# Side-chain swaps in a minibinder for an HTH cro/C1-type domain-containing protein

The target was an HTH cro/C1-type domain-containing protein.

Target sequence: MDTGTRLKLVRESYKLSQRELARRSGVTNATISLIEQNRVSPSVSSLKKLLEGIPMSLADFFTFDQPPREHQYVFRANEQPDLGRDGARLLLIGAALPSRQMRFLREQYAPGASSGDEPIVHSEGEECGLVTRGTVELTVDGQVSVLNPGDGYYFPTTLPHKFRNIGADEAEIISANTPANF

Starting binder sequence: SVLERFERFLRRRLPGISPEDLRNAVELFNILAQDPRLNDEWFQLLVSLVLGPPDDGGDGDEDDGRDRREFVELFREAKEEAREEARRRYGNLR

In silico complex, binder last:
Amino acid sequence: MDTGTRLKLVRESYKLSQRELARRSGVTNATISLIEQNRVSPSVSSLKKLLEGIPMSLADFFTFDQPPREHQYVFRANEQPDLGRDGARLLLIGAALPSRQMRFLREQYAPGASSGDEPIVHSEGEECGLVTRGTVELTVDGQVSVLNPGDGYYFPTTLPHKFRNIGADEAEIISANTPANF
Amino acid sequence: SVLERFERFLRRRLPGISPEDLRNAVELFNILAQDPRLNDEWFQLLVSLVLGPPDDGGDGDEDDGRDRREFVELFREAKEEAREEARRRYGNLR
Repeated sequence: MDTGTRLKLVRESYKLSQRELARRSGVTNATISLIEQNRVSPSVSSLKKLLEGIPMSLADFFTFDQPPREHQYVFRANEQPDLGRDGARLLLIGAALPSRQMRFLREQYAPGASSGDEPIVHSEGEECGLVTRGTVELTVDGQVSVLNPGDGYYFPTTLPHKFRNIGADEAEIISANTPANF
Repeated sequence: SVLERFERFLRRRLPGISPEDLRNAVELFNILAQDPRLNDEWFQLLVSLVLGPPDDGGDGDEDDGRDRREFVELFREAKEEAREEARRRYGNLR
């Protein structure tokens, strides 16, 4: 969707005529019409000035057809930030939410990848999860278990713990932690 | 920082850019790099808004293509910086 088409949709959703938006923004009606017809490409500042007449920020213009962040209840697969490294993807559900009480991850480990060289220890909390693909070696307090698709786990995160993909294909874990580490 | 490098890129690519346009473009670039709702599908809109439509004629086509690729790389780097900051902010996820 181009800028002009999006501007028209936004203006109409706020029930503003081109003339009313022109009056509010100080941008001429002719300019607004040309932008909406895709005959003129506005500068960033021109678009910002125009949107102030609604009012709307540039960021909100780009997210116009999305719910506000505090009311976003659905996080599409391509909207999940990857906080992983070293052959592990850690896709965080709800990263933009202001007051999370849990951390929910889609974890994807390349063959041989791990949660790190050293076991992880937290000062408090619990973690649970489920292996959905591949073969995962879980070590908790020195106890080693091999988890296959459908196998789950639940442990206090005050125990040292480590995950490793011991299979030949990508492994995937769905995990939840409390508290959400901020 | 990637934002400083993006600012220098814009000054080079758009030498007549006003200080207001520059500030607004850098701010928008940063916001979009950090917002998980704004995926790569919105990238083309951002590039077109900041750099204008692709140059499909004339002798400058190679320069335009190189500049758009540099824009993409800077945006990817900004997303990686946001990932690193989120890791520090959210503690050790793994």

Every structure and binding outcome here was computed from a model of the interface, not measured.

## Aromatic contacts of helices 3 and 4

The first candidate carried Leu46→Phe in binder helix 3, and the predicted binding call was essentially no change. Leu46 had only grazed target Phe62, whereas the larger ring packed against it. The added contact brought no clear advantage, and the starting sequence remained the working design.

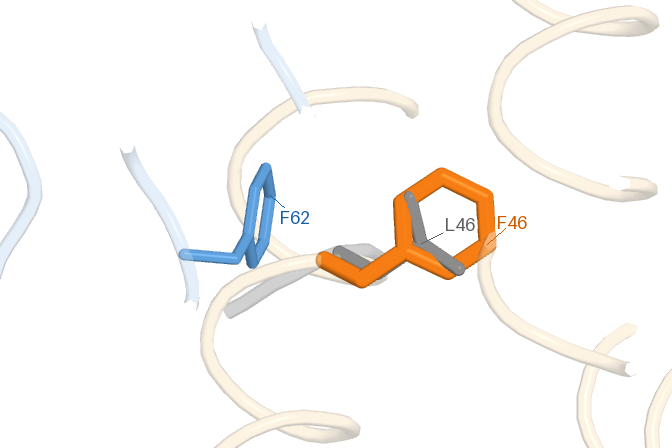
Leu46→Phe beside target Phe62, with the old side chain in gray, the new one in orange and the target in blue. In every panel, a dashed line is a polar contact in that particular model; a bond that most other predictions lack is treated as absent in the text.

Tyr90→Phe, in helix 4, had little effect on predicted binding and was not kept. The tyrosine had rested on target Leu83 and Leu92; without its hydroxyl, the ring lay against target Phe182. One hydrophobic contact apparently stood in for another.

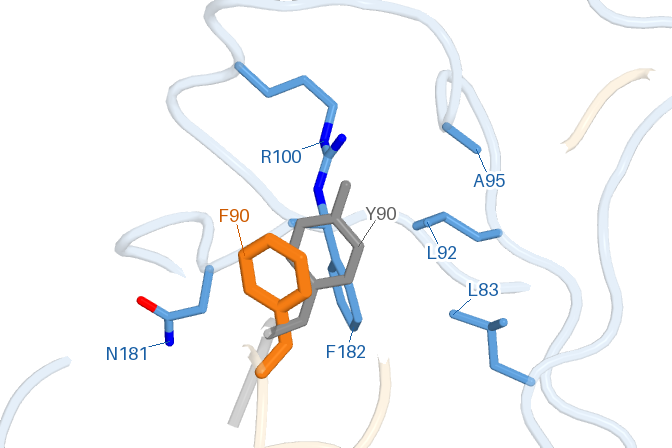
Tyr90→Phe among target residues including Leu83, Leu92 and Phe182.

## Around target Val44 and Ser45

The Asp21→Gly variant was predicted to bind far less strongly than the working design and was set aside. From helix 2, Asp21 had formed hydrogen bonds with target Ser45 that involved both backbone and side-chain atoms. The glycine variant could not be placed reliably on the target. Glycine lacks the carboxylate and tends to loosen helices, and either effect could explain the loss.

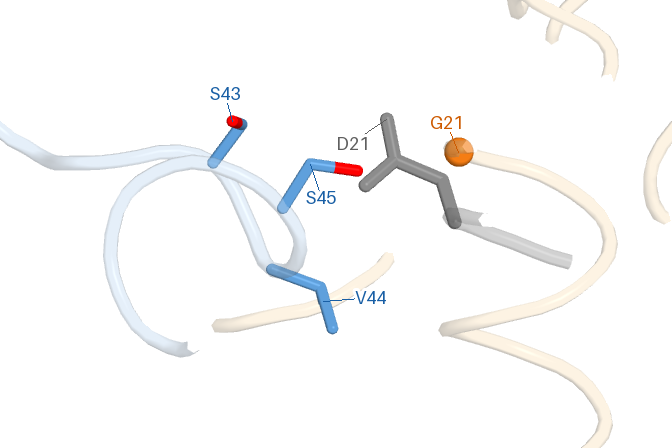
Asp21→Gly beside target Ser43, Val44 and Ser45.

Had Leu49→Ala gone ahead, it would have replaced the working design with a weaker predicted binder. Leu49, in helix 3, had nestled against target Val44, Leu47 and Phe62. No dependable bound structure emerged with alanine, whose methyl group was probably too short to cover this hydrophobic patch.

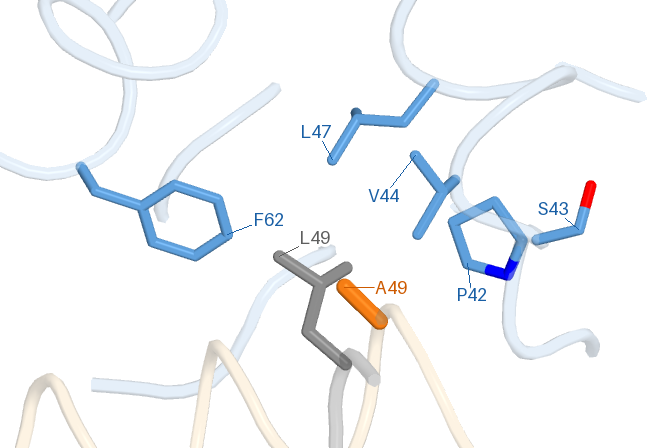
Leu49→Ala facing target Pro42, Val44, Leu47 and Phe62.

The main point about Leu49→Tyr was that it greatly weakened the modelled interaction. The leucine's fit against the same patch again gave way to an uncertain placement. A bulky ring with a polar hydroxyl may have suited the site even less than alanine did, suggesting a need for a medium-sized nonpolar side chain. Leu49 stayed.

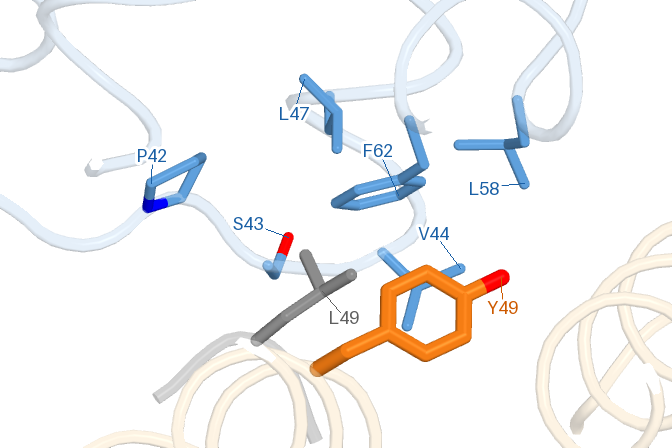
Leu49→Tyr with target Val44, Leu47, Leu58 and Phe62.

## Helix 2, the adjoining loop and helix 4

For Leu32→Val, in helix 2, the computed verdict was no real change, so leucine was retained. Both side chains lay against target Phe62, which suggested that this position could tolerate a shorter hydrophobic residue.

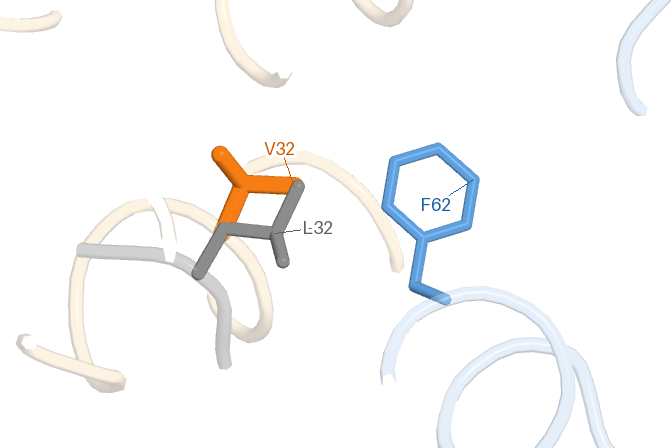
Leu32→Val next to target Phe62.

Pro36→Thr, in the loop after helix 2, made little difference to predicted binding and was not adopted. Proline had touched target Pro81 and Ala96, while threonine kept only the first of these. Neither the second contact nor the rigid proline ring appeared essential.

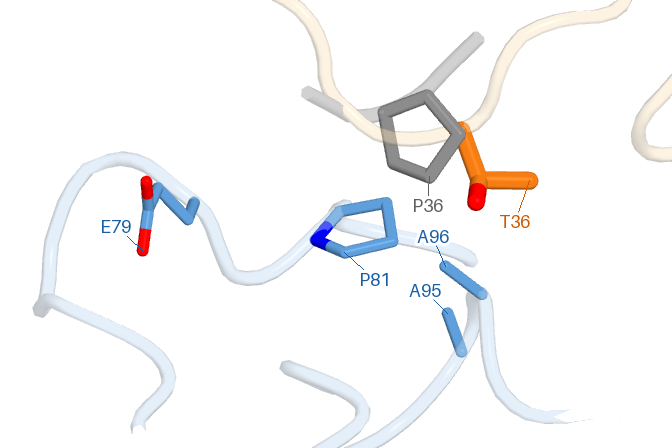
Pro36→Thr near target Glu79, Pro81, Ala95 and Ala96.

The Arg87→His variant was expected to bind about as strongly as the working design, which stayed as it was. Arg87, in helix 4, had packed against target Leu83 and hydrogen-bonded to the backbone there and at Gly84. Histidine instead packed against and hydrogen-bonded to target Arg85. Nearby contacts came and went as well, in what seemed an even exchange.

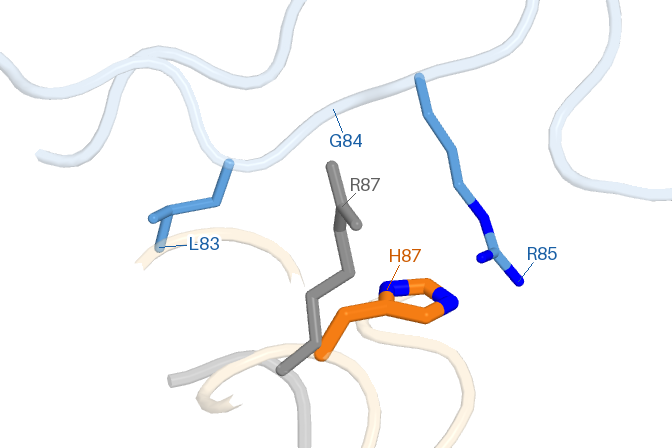
Arg87→His alongside target Leu83, Gly84 and Arg85.

Adopting Leu38→His and Arg89→Met together would have roughly matched the working design in predicted binding. Neither original residue had held a steady contact with the target. His38, in the loop, now brushed target Asn78, and Met89, in helix 4, leaned on target Phe182. These additions may have been offset elsewhere, as binder Arg83 lost its salt bridge to target Asp82 and binder Glu41 approached the like charge of target Asp65. Neither swap was kept.

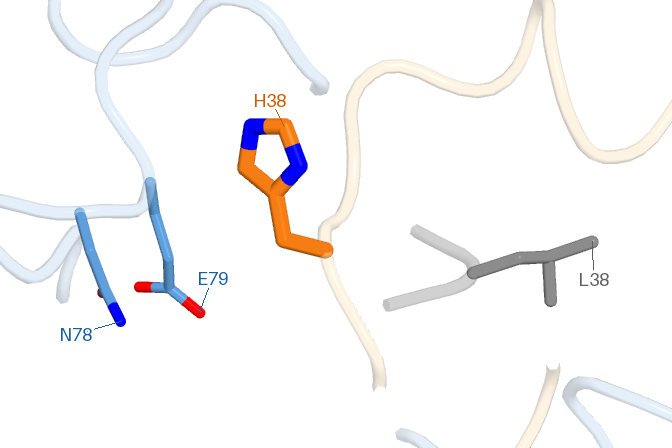
Leu38→His near target Asn78 and Glu79, with the old binder overlaid on the new pose.

## The surface around target Val44 and Phe62

The main point about Ala25→Thr combined with Leu46→Phe was that the pair strengthened the predicted interaction, and both entered the working design. In helix 2, Ala25 had scarcely reached target Val44, whereas threonine packed against it. Phe46 again settled on target Phe62, and binder Trp42 gained contacts with target Phe62 and Asp65.

Because Leu46→Phe alone had been neutral, the gain appeared to need Thr25, either by itself or in cooperation with Phe46. Threonine's branched side chain plausibly filled space beside the target valine that alanine had left open.

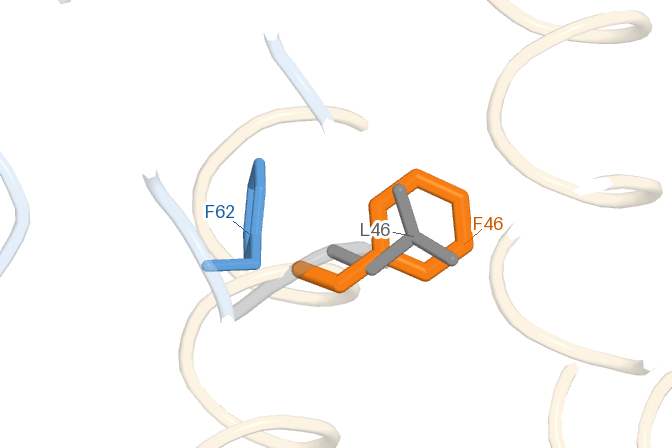
Leu46→Phe, one of the paired swaps, beside target Phe62.

The predicted call for Trp42→Leu with Val50→Trp, both in helix 3, was a large loss against the new working design, and the pair was dropped. Trp42 had lain across target Phe62, Thr63 and Asp65, while Val50 had made only glancing contact with target Val44. The candidate gave no trustworthy bound arrangement. A large indole at position 50 might have crowded the interface, but the effects of the two swaps could not be separated.

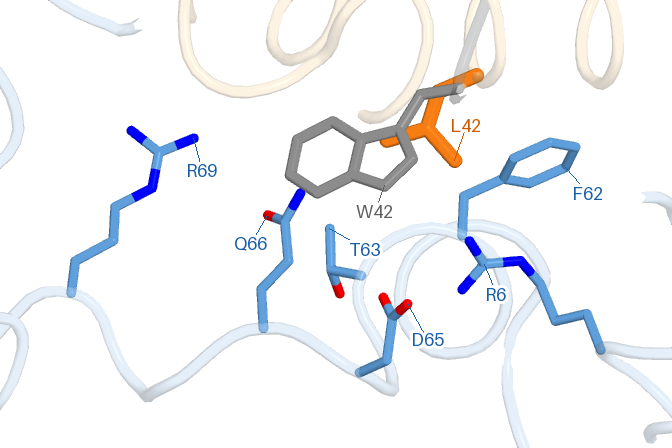
Trp42→Leu among target residues including Arg6, Phe62, Thr63 and Asp65.

## Helix 2 beside target Ala59 and Lys48

Ile31→Ala improved predicted binding and was carried forward. Old and new side chains alike only skimmed target Ala59, although binder Leu28 now packed against that residue. Trimming the side chain may have let helix 2 settle differently, but other packing was lost, and the contacts did not clearly explain the gain.

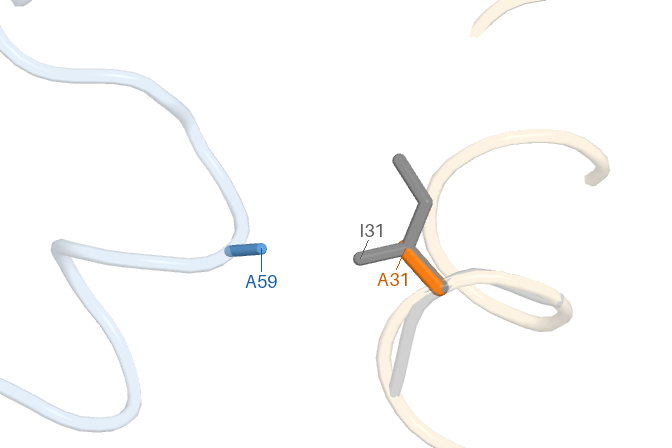
Ile31→Ala beside target Ala59, with the old binder overlaid on the new pose.

The Asn24→Asp variant was predicted to bind about as strongly as the working design, so asparagine remained. Asn24 had hydrogen-bonded to target Ser45 and Lys48; aspartate kept the serine bond and formed a salt bridge with the lysine. A charged group pays a higher price for shedding water, which may have cancelled the added attraction.

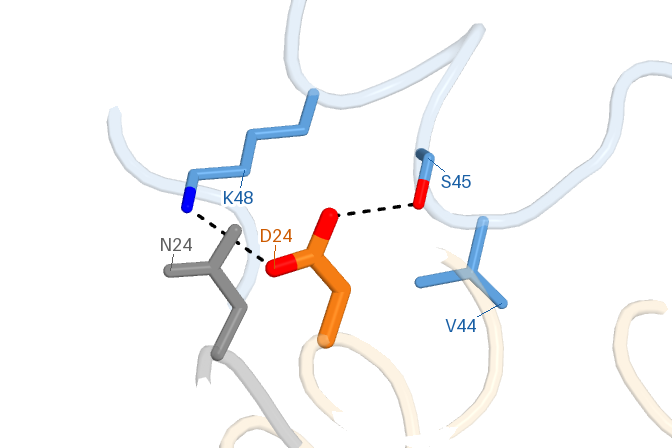
Asn24→Asp with target Val44, Ser45 and Lys48.

## Helix 3 beside target Arg6

When Trp42→Gly went ahead, the candidate outperformed the working design in predicted binding and took its place. Tryptophan had packed against target Met1, Arg6 and Phe62 and hydrogen-bonded to target Asp65. Glycine made only faint contact with target Arg6 and Phe62, but the neighboring binder residue, Glu41, gained a salt bridge to that arginine. Removing the indole may have made room for the charge pair. The many contacts of Trp42 had thus been a poor guide to its worth.

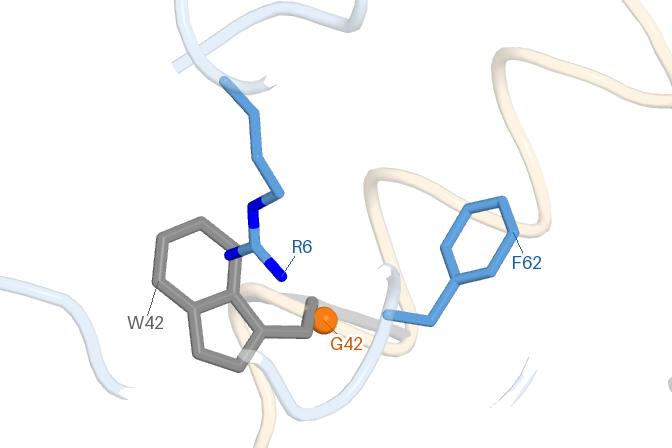
Trp42→Gly near target Arg6 and Phe62, with the old binder overlaid on the new pose.

## Helix 4, the C-terminus and the helix 3 patch

The main point about Arg87→Lys was that it left the modelled interaction about as strong, and it was not taken up. In the working design, Arg87 had rested against target Arg85 and formed a salt bridge with target Asp86. The shorter lysine found no lasting partner. Together with the histidine result, this suggested that position 87 contributed little.

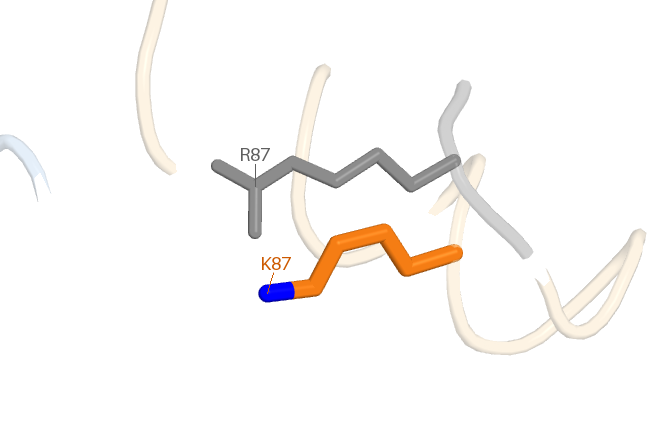
Arg87→Lys, with no target residue near enough to be drawn.

For Leu49→Ser combined with Arg94→Trp, the computed verdict was a loss, and neither was kept. Ser49 still touched target Phe62 but gave up the leucine's contacts with target Pro42 and Val44. At the binder's C-terminus, Arg94 had formed salt bridges with target Glu107 and Glu127. Tryptophan lost both, although it packed more widely, reaching target Tyr109, Ile120 and Phe163 among others, and made new hydrogen bonds. Either a small polar residue on the hydrophobic patch or the missing positive charge could have been responsible.

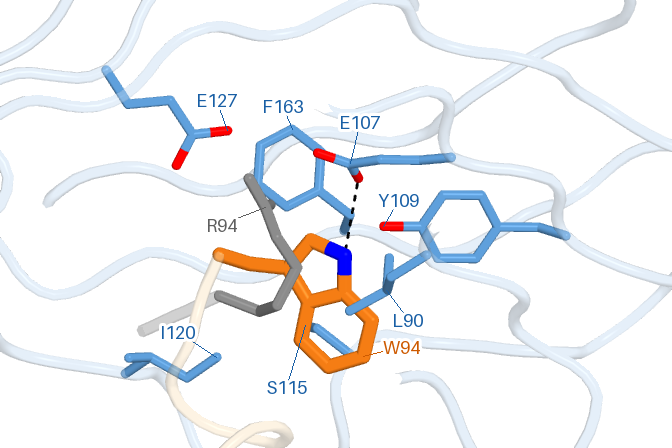
Arg94→Trp among target residues including Glu107, Tyr109, Glu127 and Phe163.

## The interface as a whole

The best design of the series carried Ala25→Thr, Ile31→Ala, Trp42→Gly and Leu46→Phe, and was predicted to bind far better than the start.

Final binder sequence: SVLERFERFLRRRLPGISPEDLRNTVELFNALAQDPRLNDEGFQLFVSLVLGPPDDGGDGDEDDGRDRREFVELFREAKEEAREEARRRYGNLR

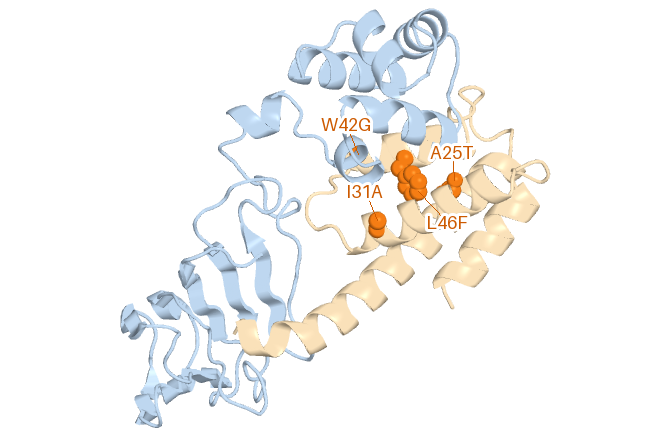
The final complex, with the target in pale blue, the binder in pale orange and the side chains that differ from the start as orange spheres.

The predictions favored a binder that covered target Val44 and Phe62 with well-fitted, largely nonpolar side chains, supplied here by Thr25, Leu28, Leu32, Leu45, Phe46 and Leu49. Position 49 was sensitive, preferring leucine to both alanine and tyrosine. Beside this patch, the models favored Asp21 for hydrogen bonding to target Ser43 and Ser45, while binder position 24 accepted either asparagine or aspartate.

Small residues were favored at binder positions 31 and 42. The best design also paired its Glu41 with target Arg6 and its Arg94 with target Glu107 and Glu127, though neither binder residue was tested alone. Binder positions 32, 36, 87 and 90 tolerated the swaps tried. The predictions argued most clearly against glycine at position 21 and a much smaller or bulkier residue at position 49. With less certainty, since each came in a paired swap, they also argued against tryptophan at positions 50 and 94.